# Designing a nanobody against a DUF4102 domain-containing protein

Target, a DUF4102 domain-containing protein from Gammaproteobacteria: MAIQAKPLTNTEVKAAKATDKELSLHDGGGLLLFVKPSGTKTWRFRYYKTTTKKRAMMAFGAYPAVSLADARRMRDETRQLLANGIDPLINRENEHQQGDGRRQRKRATSD

Starting nanobody binder, numbered sequentially along the chain: QVQLVETGGGLVQPGGSLKLSCAASGSISSFLNMGWYRQAPGKQRELVATMFLGLAIISEDSVKGRFTISRDNAKNTVYLQMNSLKPEDTAVYYCNAFDSYYDGEEYWGQGTQVTVSS

Here is the predicted structure of the unmutated complex.
């Protein structure tokens, strides 16, 4: 049963602790806070790739230097890219295929 | 290993401008996110601005409209243009690079002092 997550509060983010395993807290819209047993807290964003529909995850940075508000802005911008059909990680996966060191395959460059 | 080198800090009067530069070198991923954090005495380090997935994100309303961030991808260099500086902008400014892939690595420069003296 999926429970609809309430958005996180700054208090919840600050107080979050993990024990043996990583704890993930959900802000909604794909934004998560991963809390390691070490106490390290990182913002991550989970989404489905626009072409393959496979799950993907990307990192946004560490709390507290990246605030909850910053992470939400990053989520919203990333979601806008996805709504426009742009996979935020695809450029890194495709760059080795071009041979010229950085261009997307859609431009028909050859290696 | 990525190394980050900041330049451009210094002493400036209120209302003045500075441009910070951060050049990345070493084993550089072609898609590191690069940005600027600052830490004032007695405060936590905080995000100022970052080039996130090619998009400029300015973190704080108090710097919005005064600071701009840009990146030269060919040089792996990010710039922070700081205008209309105020004493409250006094801090050590740190360059940060962060890889957005899962388990991505984070890198920090040594920092450059910006002092805005009234």
């Amino acid at each position: 049963m999926a429970i609809q997550a309430k958005p996180l509060t700054n208090t919840e983010v600050k107080a979050a602790k993990a024990t043996d395993k990583e704890l993930s807290l959900h802000d909604g819209g794909g934004l998560l806070l991963f809390v390691k047993p070490s106490g390290t807290k990182t913002w991550r964003f989970r989404y489905y790739k626009t072409t393959t529909k496979k799950r993907a995850m990307m990192a946004f940075g560490a709390y507290p230097a990246v605030s909850l508000a910053d992470a939400r802005r990053m989520r919203d911008e990333t979601r806008q890219l996805l709504a426009n059909g742009i996979d935020p990680l695809i450029n890194r996966e495709n760059e080795h295929q071009q041979g010229d060191g950085r261009r997307q395959r859609k431009r028909a460059t050859s290696d | 290993q990525v190394q980050l080198v900041e330049t451009g800090g210094g002493l400036v009067q209120p209302g003045g401008s500075l441009k910070l530069s951060c050049a990345a070198s070493g084993s550089i991923s072609s898609f590191l996110n690069m940005g600027w954090y600052r830490q004032a005495p007695g405060k936590q380090r905080e995000l100022v601005a970052t080039m996130f997935l090619g998009l400029a994100i300015i973190s704080e309303d108090s710097v919005k409209g005064r600071f701009t961030i840009s990146r030269d991808n060919a040089k792996n260099t990010v710039y922070l243009q700081m205008n209309s500086l105020k004493p409250e902008d006094t801090a050590v400014y740190y360059c940060n690079a962060f890889d957005s892939y899962y388990d991505g690595e984070e890198y920090w420069g040594q920092g450059t002092q910006v002092t805005v003296s009234s």

Nothing here was measured: all structures and outcomes come from a structure prediction model.

## 1. What does Phe52→Val do in CDR2?

Prediction: The variant is less likely to bind, by the model. In the starting design, the binder's Phe52 rests against target Phe60 and Met74. With valine, the model finds no reliable placement for the binder. The shorter side chain probably cannot cover this hydrophobic patch. The starting design remains the reference, the best design so far.

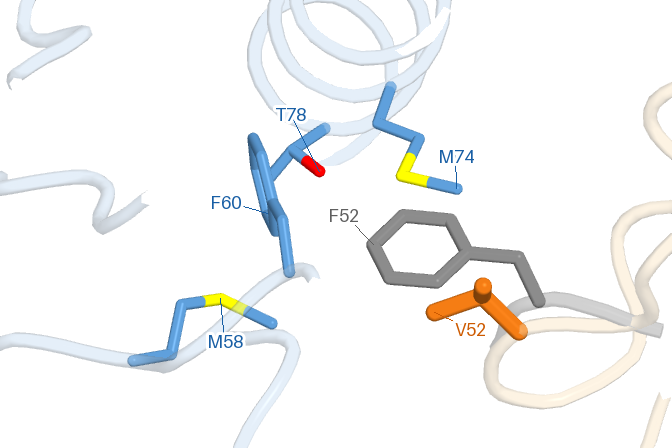
Phe52→Val laid onto the reference pose near target Phe60 and Met74, with the old side chain gray, the new one orange and target residues blue. Each close-up shows one of several predicted models, with close polar atoms joined by dashes; a bond that most other predictions lack is treated as absent in the text.

## 2. How does Tyr102→Phe fare in CDR3?

Prediction: Predicted binding is essentially unchanged. The binder's Tyr102 only grazes target Arg44 and Met57, and phenylalanine makes no consistent contact. The hydroxyl that distinguishes the two seems to contribute little, and the reference stays the same.

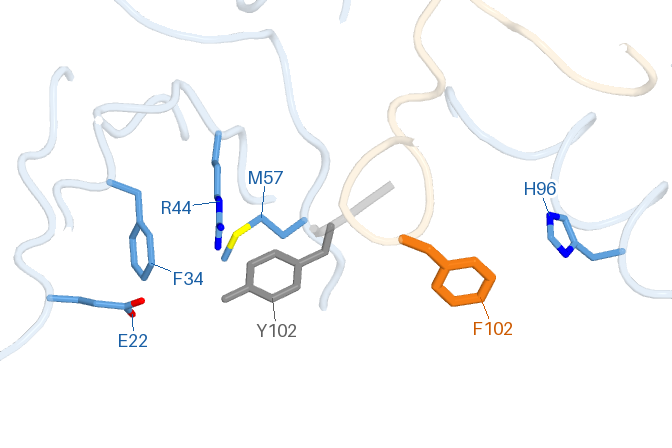
Tyr102→Phe, with target Arg44 and Met57 among the residues drawn.

## 3. What about Phe52→Ile/Ile58→Phe?

Prediction: The pair is expected to hurt. The binder's Ile52 still reaches target Phe60 and Met74, and its Phe58 brushes target Arg73 much as isoleucine did. However, the binder shifts, bringing its Trp108 against target Ala65 and its Asp103 near target Glu22. Those two negative charges may repel, though neither substitution can be singled out. Both are dropped.

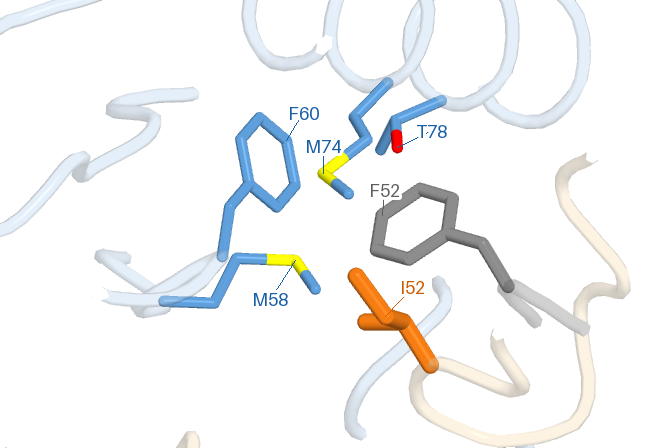
Phe52→Ile beside target Met58, Phe60, Met74 and Thr78.

## 4. What comes of Leu32→Asp/Tyr102→Gly?

Prediction: This combination is predicted to boost binding. In CDR1, the binder's Leu32 had no stable partner, whereas Asp32 lies against target Arg92 and forms a salt bridge with it. Gly102 trades the tyrosine's marginal contacts for a faint one with target Ala59. The new charge pair is a plausible explanation, but neither substitution is tested alone. This variant becomes the reference.

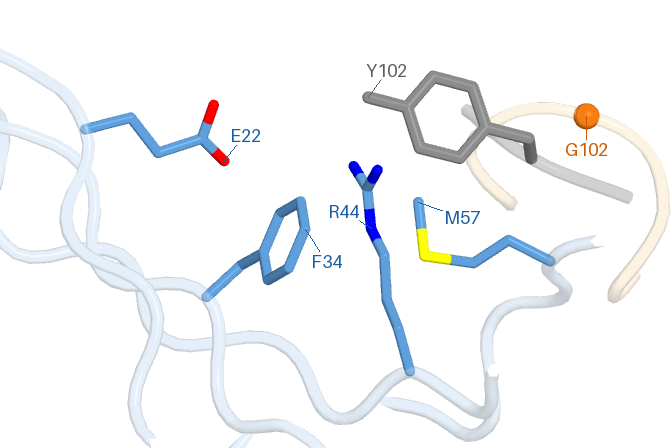
Tyr102→Gly near target Glu22, Phe34, Arg44 and Met57.

## 5. What is the effect of Ala56→Pro?

Prediction: The binder is more likely to bind, by the model. Its Ala56 made no lasting contact and Pro56 just skims target Arg73, so contacts hardly explain the gain. Proline restricts the backbone and may steady CDR2 in a useful shape. Pro56 joins Asp32 and Gly102 in the reference.

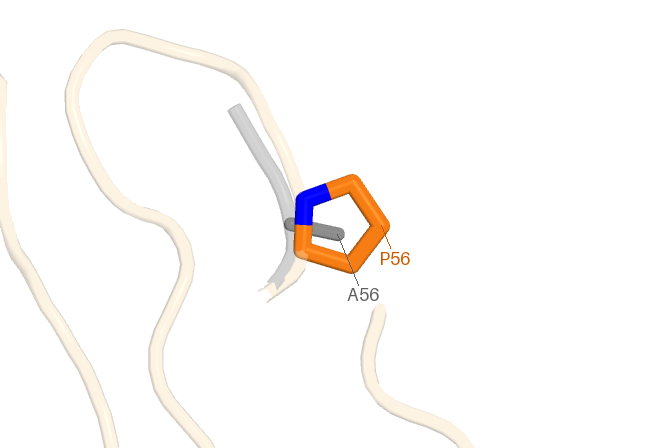
Ala56→Pro, with no target residue close enough to be drawn.

## 6. How does the model respond to Tyr101→Ser?

Prediction: Predicted binding is sharply reduced. In CDR3, the binder's Tyr101 lies against target Arg92, Glu93 and His96, and with serine there is no convincing arrangement of the complex. Serine keeps a hydroxyl but has neither the ring nor the reach, which suggests that tyrosine's broad surface matters here. Tyr101 stays.

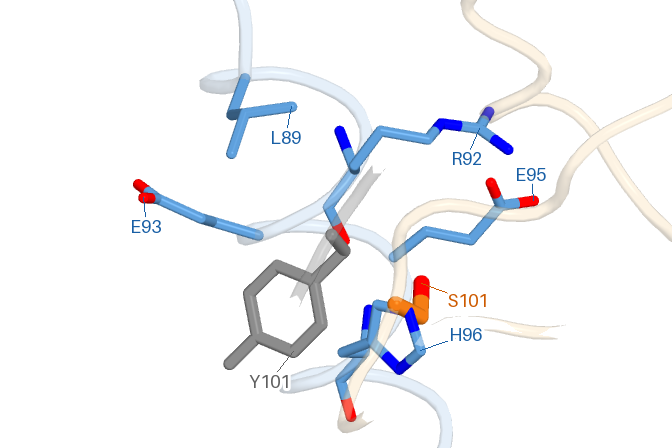
Tyr101→Ser laid onto the reference pose near target Arg92, Glu93 and His96.

## 7. Where does Ile28→Trp/Phe52→Ile lead?

Prediction: These substitutions are expected to hurt badly. The binder adopts a different pose, with Trp28 against target Arg103, whereas Ile28 had lightly touched target Arg92 and Glu95. Its Ile52 keeps target Phe60 and Met74 but loses the phenylalanine's contact with Glu77. Either the added bulk in CDR1 or the missing ring in CDR2 could be responsible. Neither change is kept.

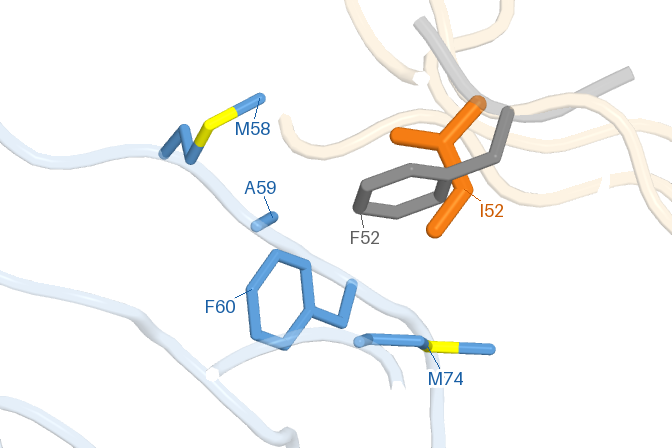
Phe52→Ile near target Phe60 and Met74, with the old binder laid onto the new pose.

## 8. What happens with Phe52→Met?

Prediction: The variant is far less likely to bind, by the model. The binder's Phe52 sat against target Phe60, Met74 and Glu77, while the methionine version has no dependable pose. Methionine is hydrophobic and fairly large, but flexible. Together with the valine result, this suggests that the patch favors a flat, rigid ring. The reference keeps Phe52.

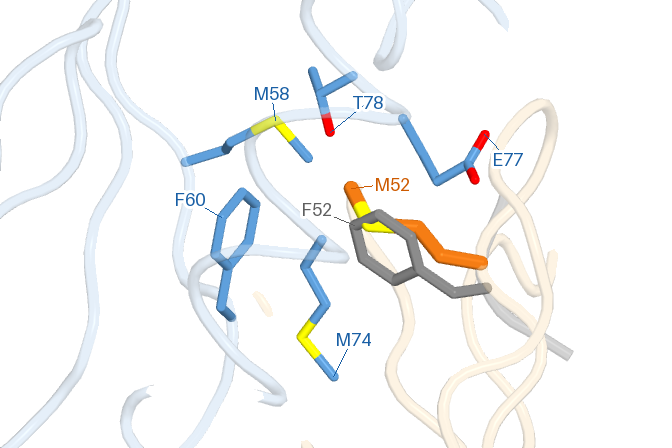
Phe52→Met laid onto the reference pose near target Phe60, Met74 and Glu77.

## 9. What does Ile58→Phe do on its own?

Prediction: It is predicted to diminish binding greatly. In the reference, the backbone of the binder's Ile58 hydrogen-bonds to target Arg73. Phe58 instead presses against target Arg73 and Met74, and the pose shifts. The binder's Ile57 loses its contact with target Arg73, and its Asp99 loses a hydrogen bond to target His96. The ring apparently finds room at the expense of other interactions, and Ile58 is retained.

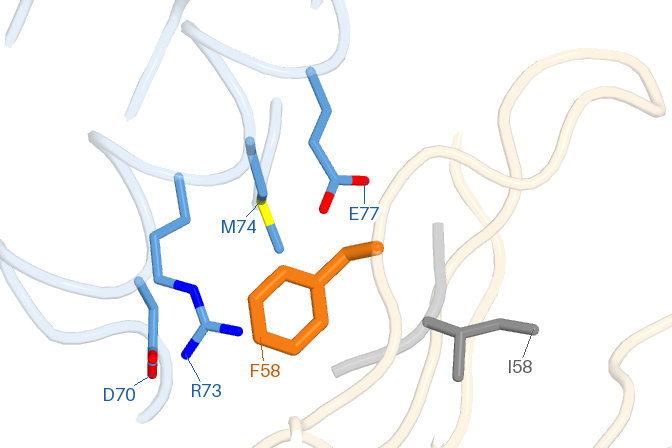
Ile58→Phe near target Arg73 and Met74, with the old binder laid onto the new pose.

## 10. How does Gly104→Thr play out?

Prediction: Predicted binding falls steeply. The binder's Gly104 only brushes target Ala59, and Thr104 has no regular partner. As the pose shifts, binder Tyr101 gains target Leu89, but CDR2 suffers: Leu53 leaves target Leu81, and both Ile57 and Ile58 lose their interactions with target Arg73. Glycine may allow a CDR3 backbone shape that branched threonine resists. The reference is unchanged.

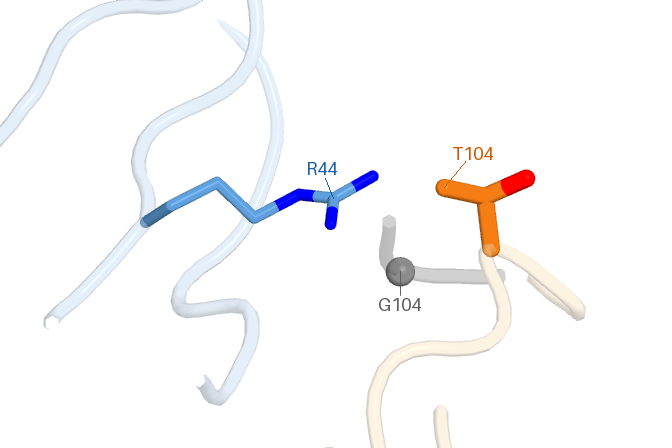
Gly104→Thr near target Arg44, with the old binder laid onto the new pose.

## 11. What follows from Ser100→Ala/Tyr101→Ser?

Prediction: The pair makes binding much less likely, by the model, and no clear pose emerges. The binder's Ser100 had touched target Met58 and hydrogen-bonded to the backbone of target Ala59 through both its own backbone and its hydroxyl. Alanine lacks that hydroxyl. Yet Tyr101→Ser, which removes the ring beside target Arg92, Glu93 and His96, was already very damaging alone, so the cost of Ala100 is unknown. Both are discarded.

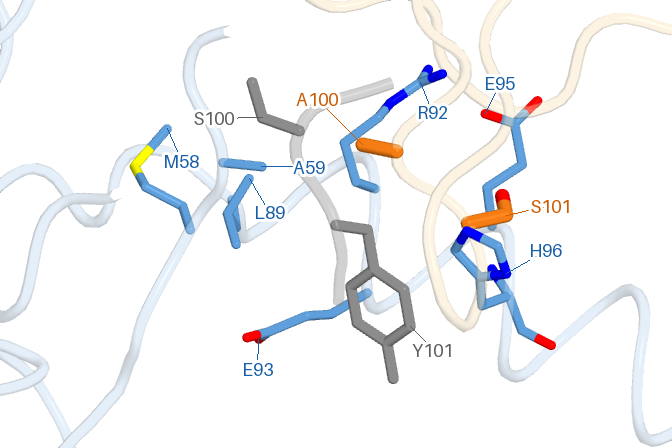
Ser100→Ala/Tyr101→Ser laid onto the reference pose near target Met58, Ala59, Arg92, Glu93 and His96.

## 12. What does Ser30→Pro/Asp103→Glu bring?

Prediction: Predicted binding is improved. The binder's Ser30 grazed target Arg92 and Glu95, and Pro30 grazes only Glu95. Its Glu103 gives up the aspartate's salt bridge to target Arg44, merely skimming that residue and Ala59.

The new contacts appear elsewhere in CDR1: Ser29 meets target Arg92, and Phe31 meets target Asn91 and Arg92. Meanwhile, the binder loses its Ile58 hydrogen bond to target Arg73, its Ser100 contact with target Met58 and its Tyr101 contact with target Arg92. Proline may shape CDR1 for a closer fit, but the two effects cannot be separated. Both substitutions enter the reference.

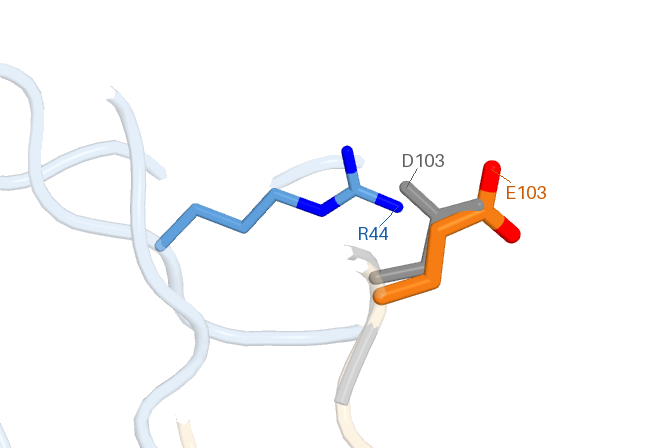
Asp103→Glu beside target Arg44.

## 13. What results from Phe31→Tyr/Tyr101→Lys?

Prediction: A large drop in binding is expected. The binder's Phe31 lay against target Asn91, Arg92 and Glu95, while Tyr31 touches Leu89 and hydrogen-bonds to the Asn91 backbone. Its Lys101 keeps target Leu89 but loses the tyrosine's contacts with Glu93 and His96. The pose shifts, separating binder Ser29 from target Arg92 and Glu95 and breaking the salt bridge from binder Asp32 to Arg92. The new hydrogen bond seems poor compensation, whichever substitution drives the movement. The reference stands.

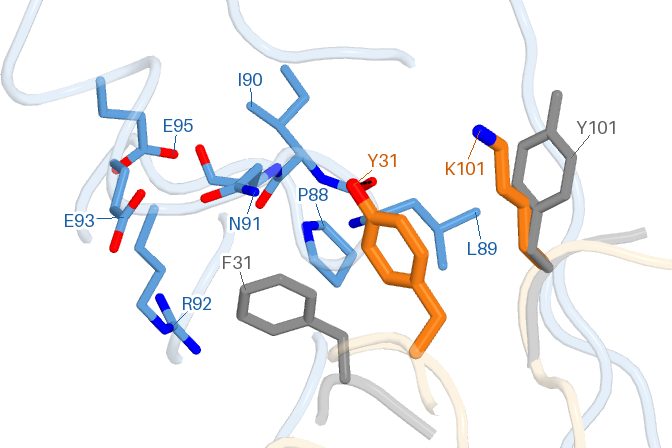
Phe31→Tyr/Tyr101→Lys near target Leu89, Asn91, Arg92, Glu93 and Glu95.

## 14. How does Ser29→Arg/Phe52→Tyr turn out?

Prediction: The combination is predicted to diminish binding severely, and the model cannot settle on a pose. The binder's Ser29 had touched target Arg92 and hydrogen-bonded to Glu95, so an arginine there might crowd or repel Arg92. Binder Tyr52 would bring a polar hydroxyl to the hydrophobic patch at target Phe60 and Met74. Either could explain the result, and neither is carried forward.

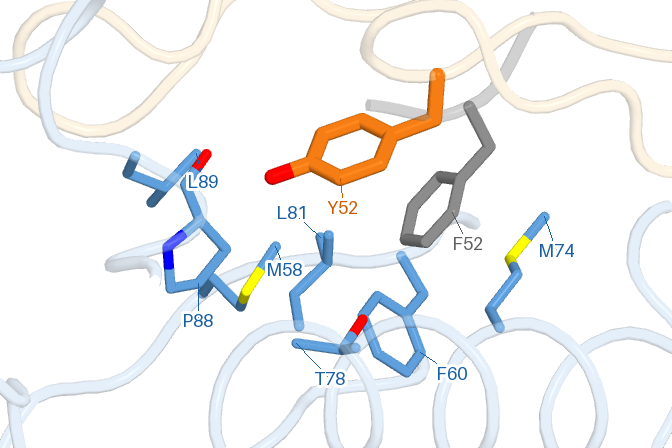
Phe52→Tyr laid onto the reference pose, with target Phe60 and Met74 among the residues drawn.

## 15. What does Ser59→Tyr change?

Prediction: By the model, binding becomes far less likely. The binder's Ser59 now has only glancing contact with target Asp70 and Arg73, yet tyrosine leaves the complex without a trustworthy pose. There may be too little space for a ring beside this target helix. Ser59 remains.

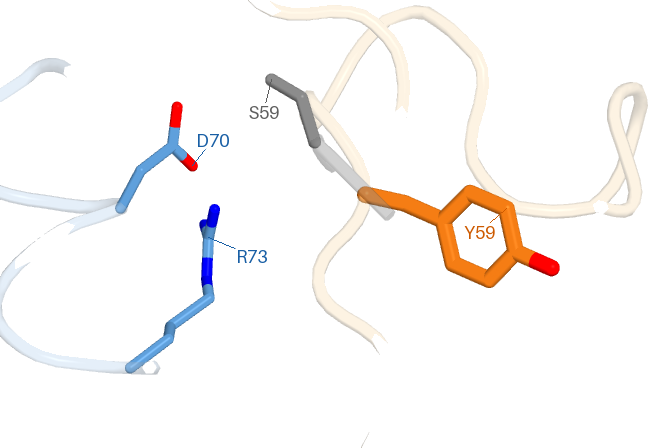
Ser59→Tyr laid onto the reference pose near target Asp70 and Arg73.

## 16. What happens with Ser27→Gln/Tyr101→Asp?

Prediction: Predicted binding is strongly reduced. Binder position 27 makes no persistent contact as either residue. Asp101 touches target Arg92 in place of the tyrosine's partners Leu89, Glu93 and His96. In the shifted pose, the binder regains the Ile58 hydrogen bond to target Arg73 and the Ser100 contact with target Met58, but its Ser29 leaves target Arg92 and its Phe31 leaves target Glu95. Losing the ring is the likelier cause, given Tyr101→Ser, though it is not isolated here. The reference is kept.

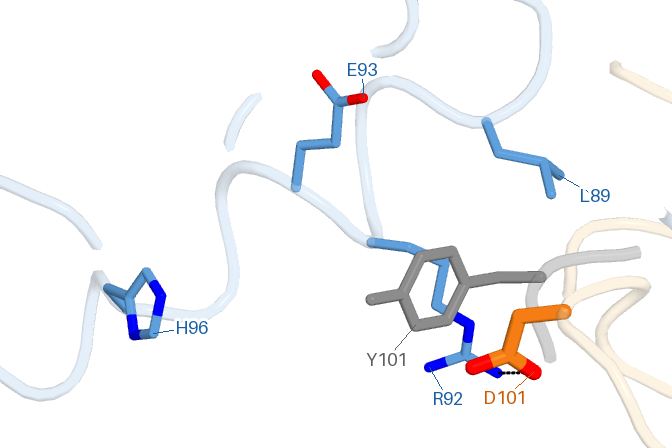
Tyr101→Asp near target Leu89, Arg92, Glu93 and His96.

## What this target wants from a binder

The best design is variant 12, carrying Ser30→Pro/Leu32→Asp/Ala56→Pro/Tyr102→Gly/Asp103→Glu. Its predicted binding is far better than that of the starting design, and its interface is modelled with confidence.

Final nanobody: QVQLVETGGGLVQPGGSLKLSCAASGSISPFDNMGWYRQAPGKQRELVATMFLGLPIISEDSVKGRFTISRDNAKNTVYLQMNSLKPEDTAVYYCNAFDSYGEGEEYWGQGTQVTVSS

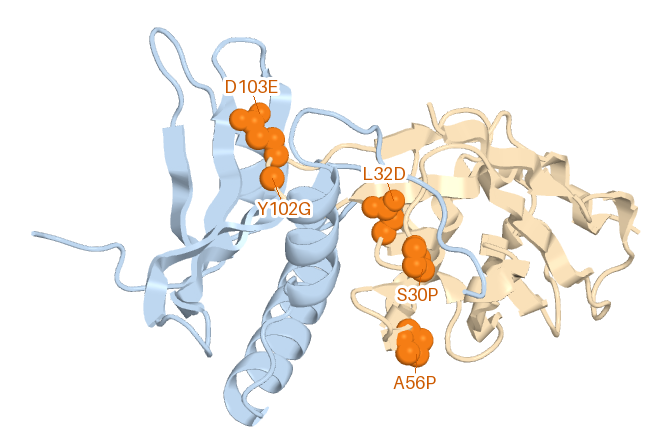
The final complex, with the target pale blue, the binder pale orange and side chains that differ from the start as orange spheres.

The predictions favor two aromatic anchors on the binder: Phe52 against target Phe60 and Met74, and Tyr101 against target Leu89, Glu93 and His96. Every variant replacing either fares worse. Around Phe52, the binder's hydrophobic Leu53, Ile57 and Phe98 extend the contact over target Met58 to Gly61, Met74, Thr78 and Leu81, while its Ser100 hydrogen-bonds to the target's Ala59 backbone.

The modelled interface also favors acidic side chains facing the target's arginines: binder Asp32 and Asp99 pair with Arg92, and binder Asp99 and Glu105 with Arg105. Nearby, the binder's small Ser29 and aromatic Phe31 fit against target Arg92 and Glu95. The framework contributes too, with Tyr37, Gln44 and Leu47 meeting target Pro64 to Val66, though these positions were never varied.

Away from the anchors, the predictions favor proline at binder position 56, and Pro30, Gly102 and Glu103 as parts of the pairs in which they arrived. They argue against rings at binder positions 58 and 59 and threonine in place of Gly104, a reminder that a side chain with little target contact may still leave no room for a larger one.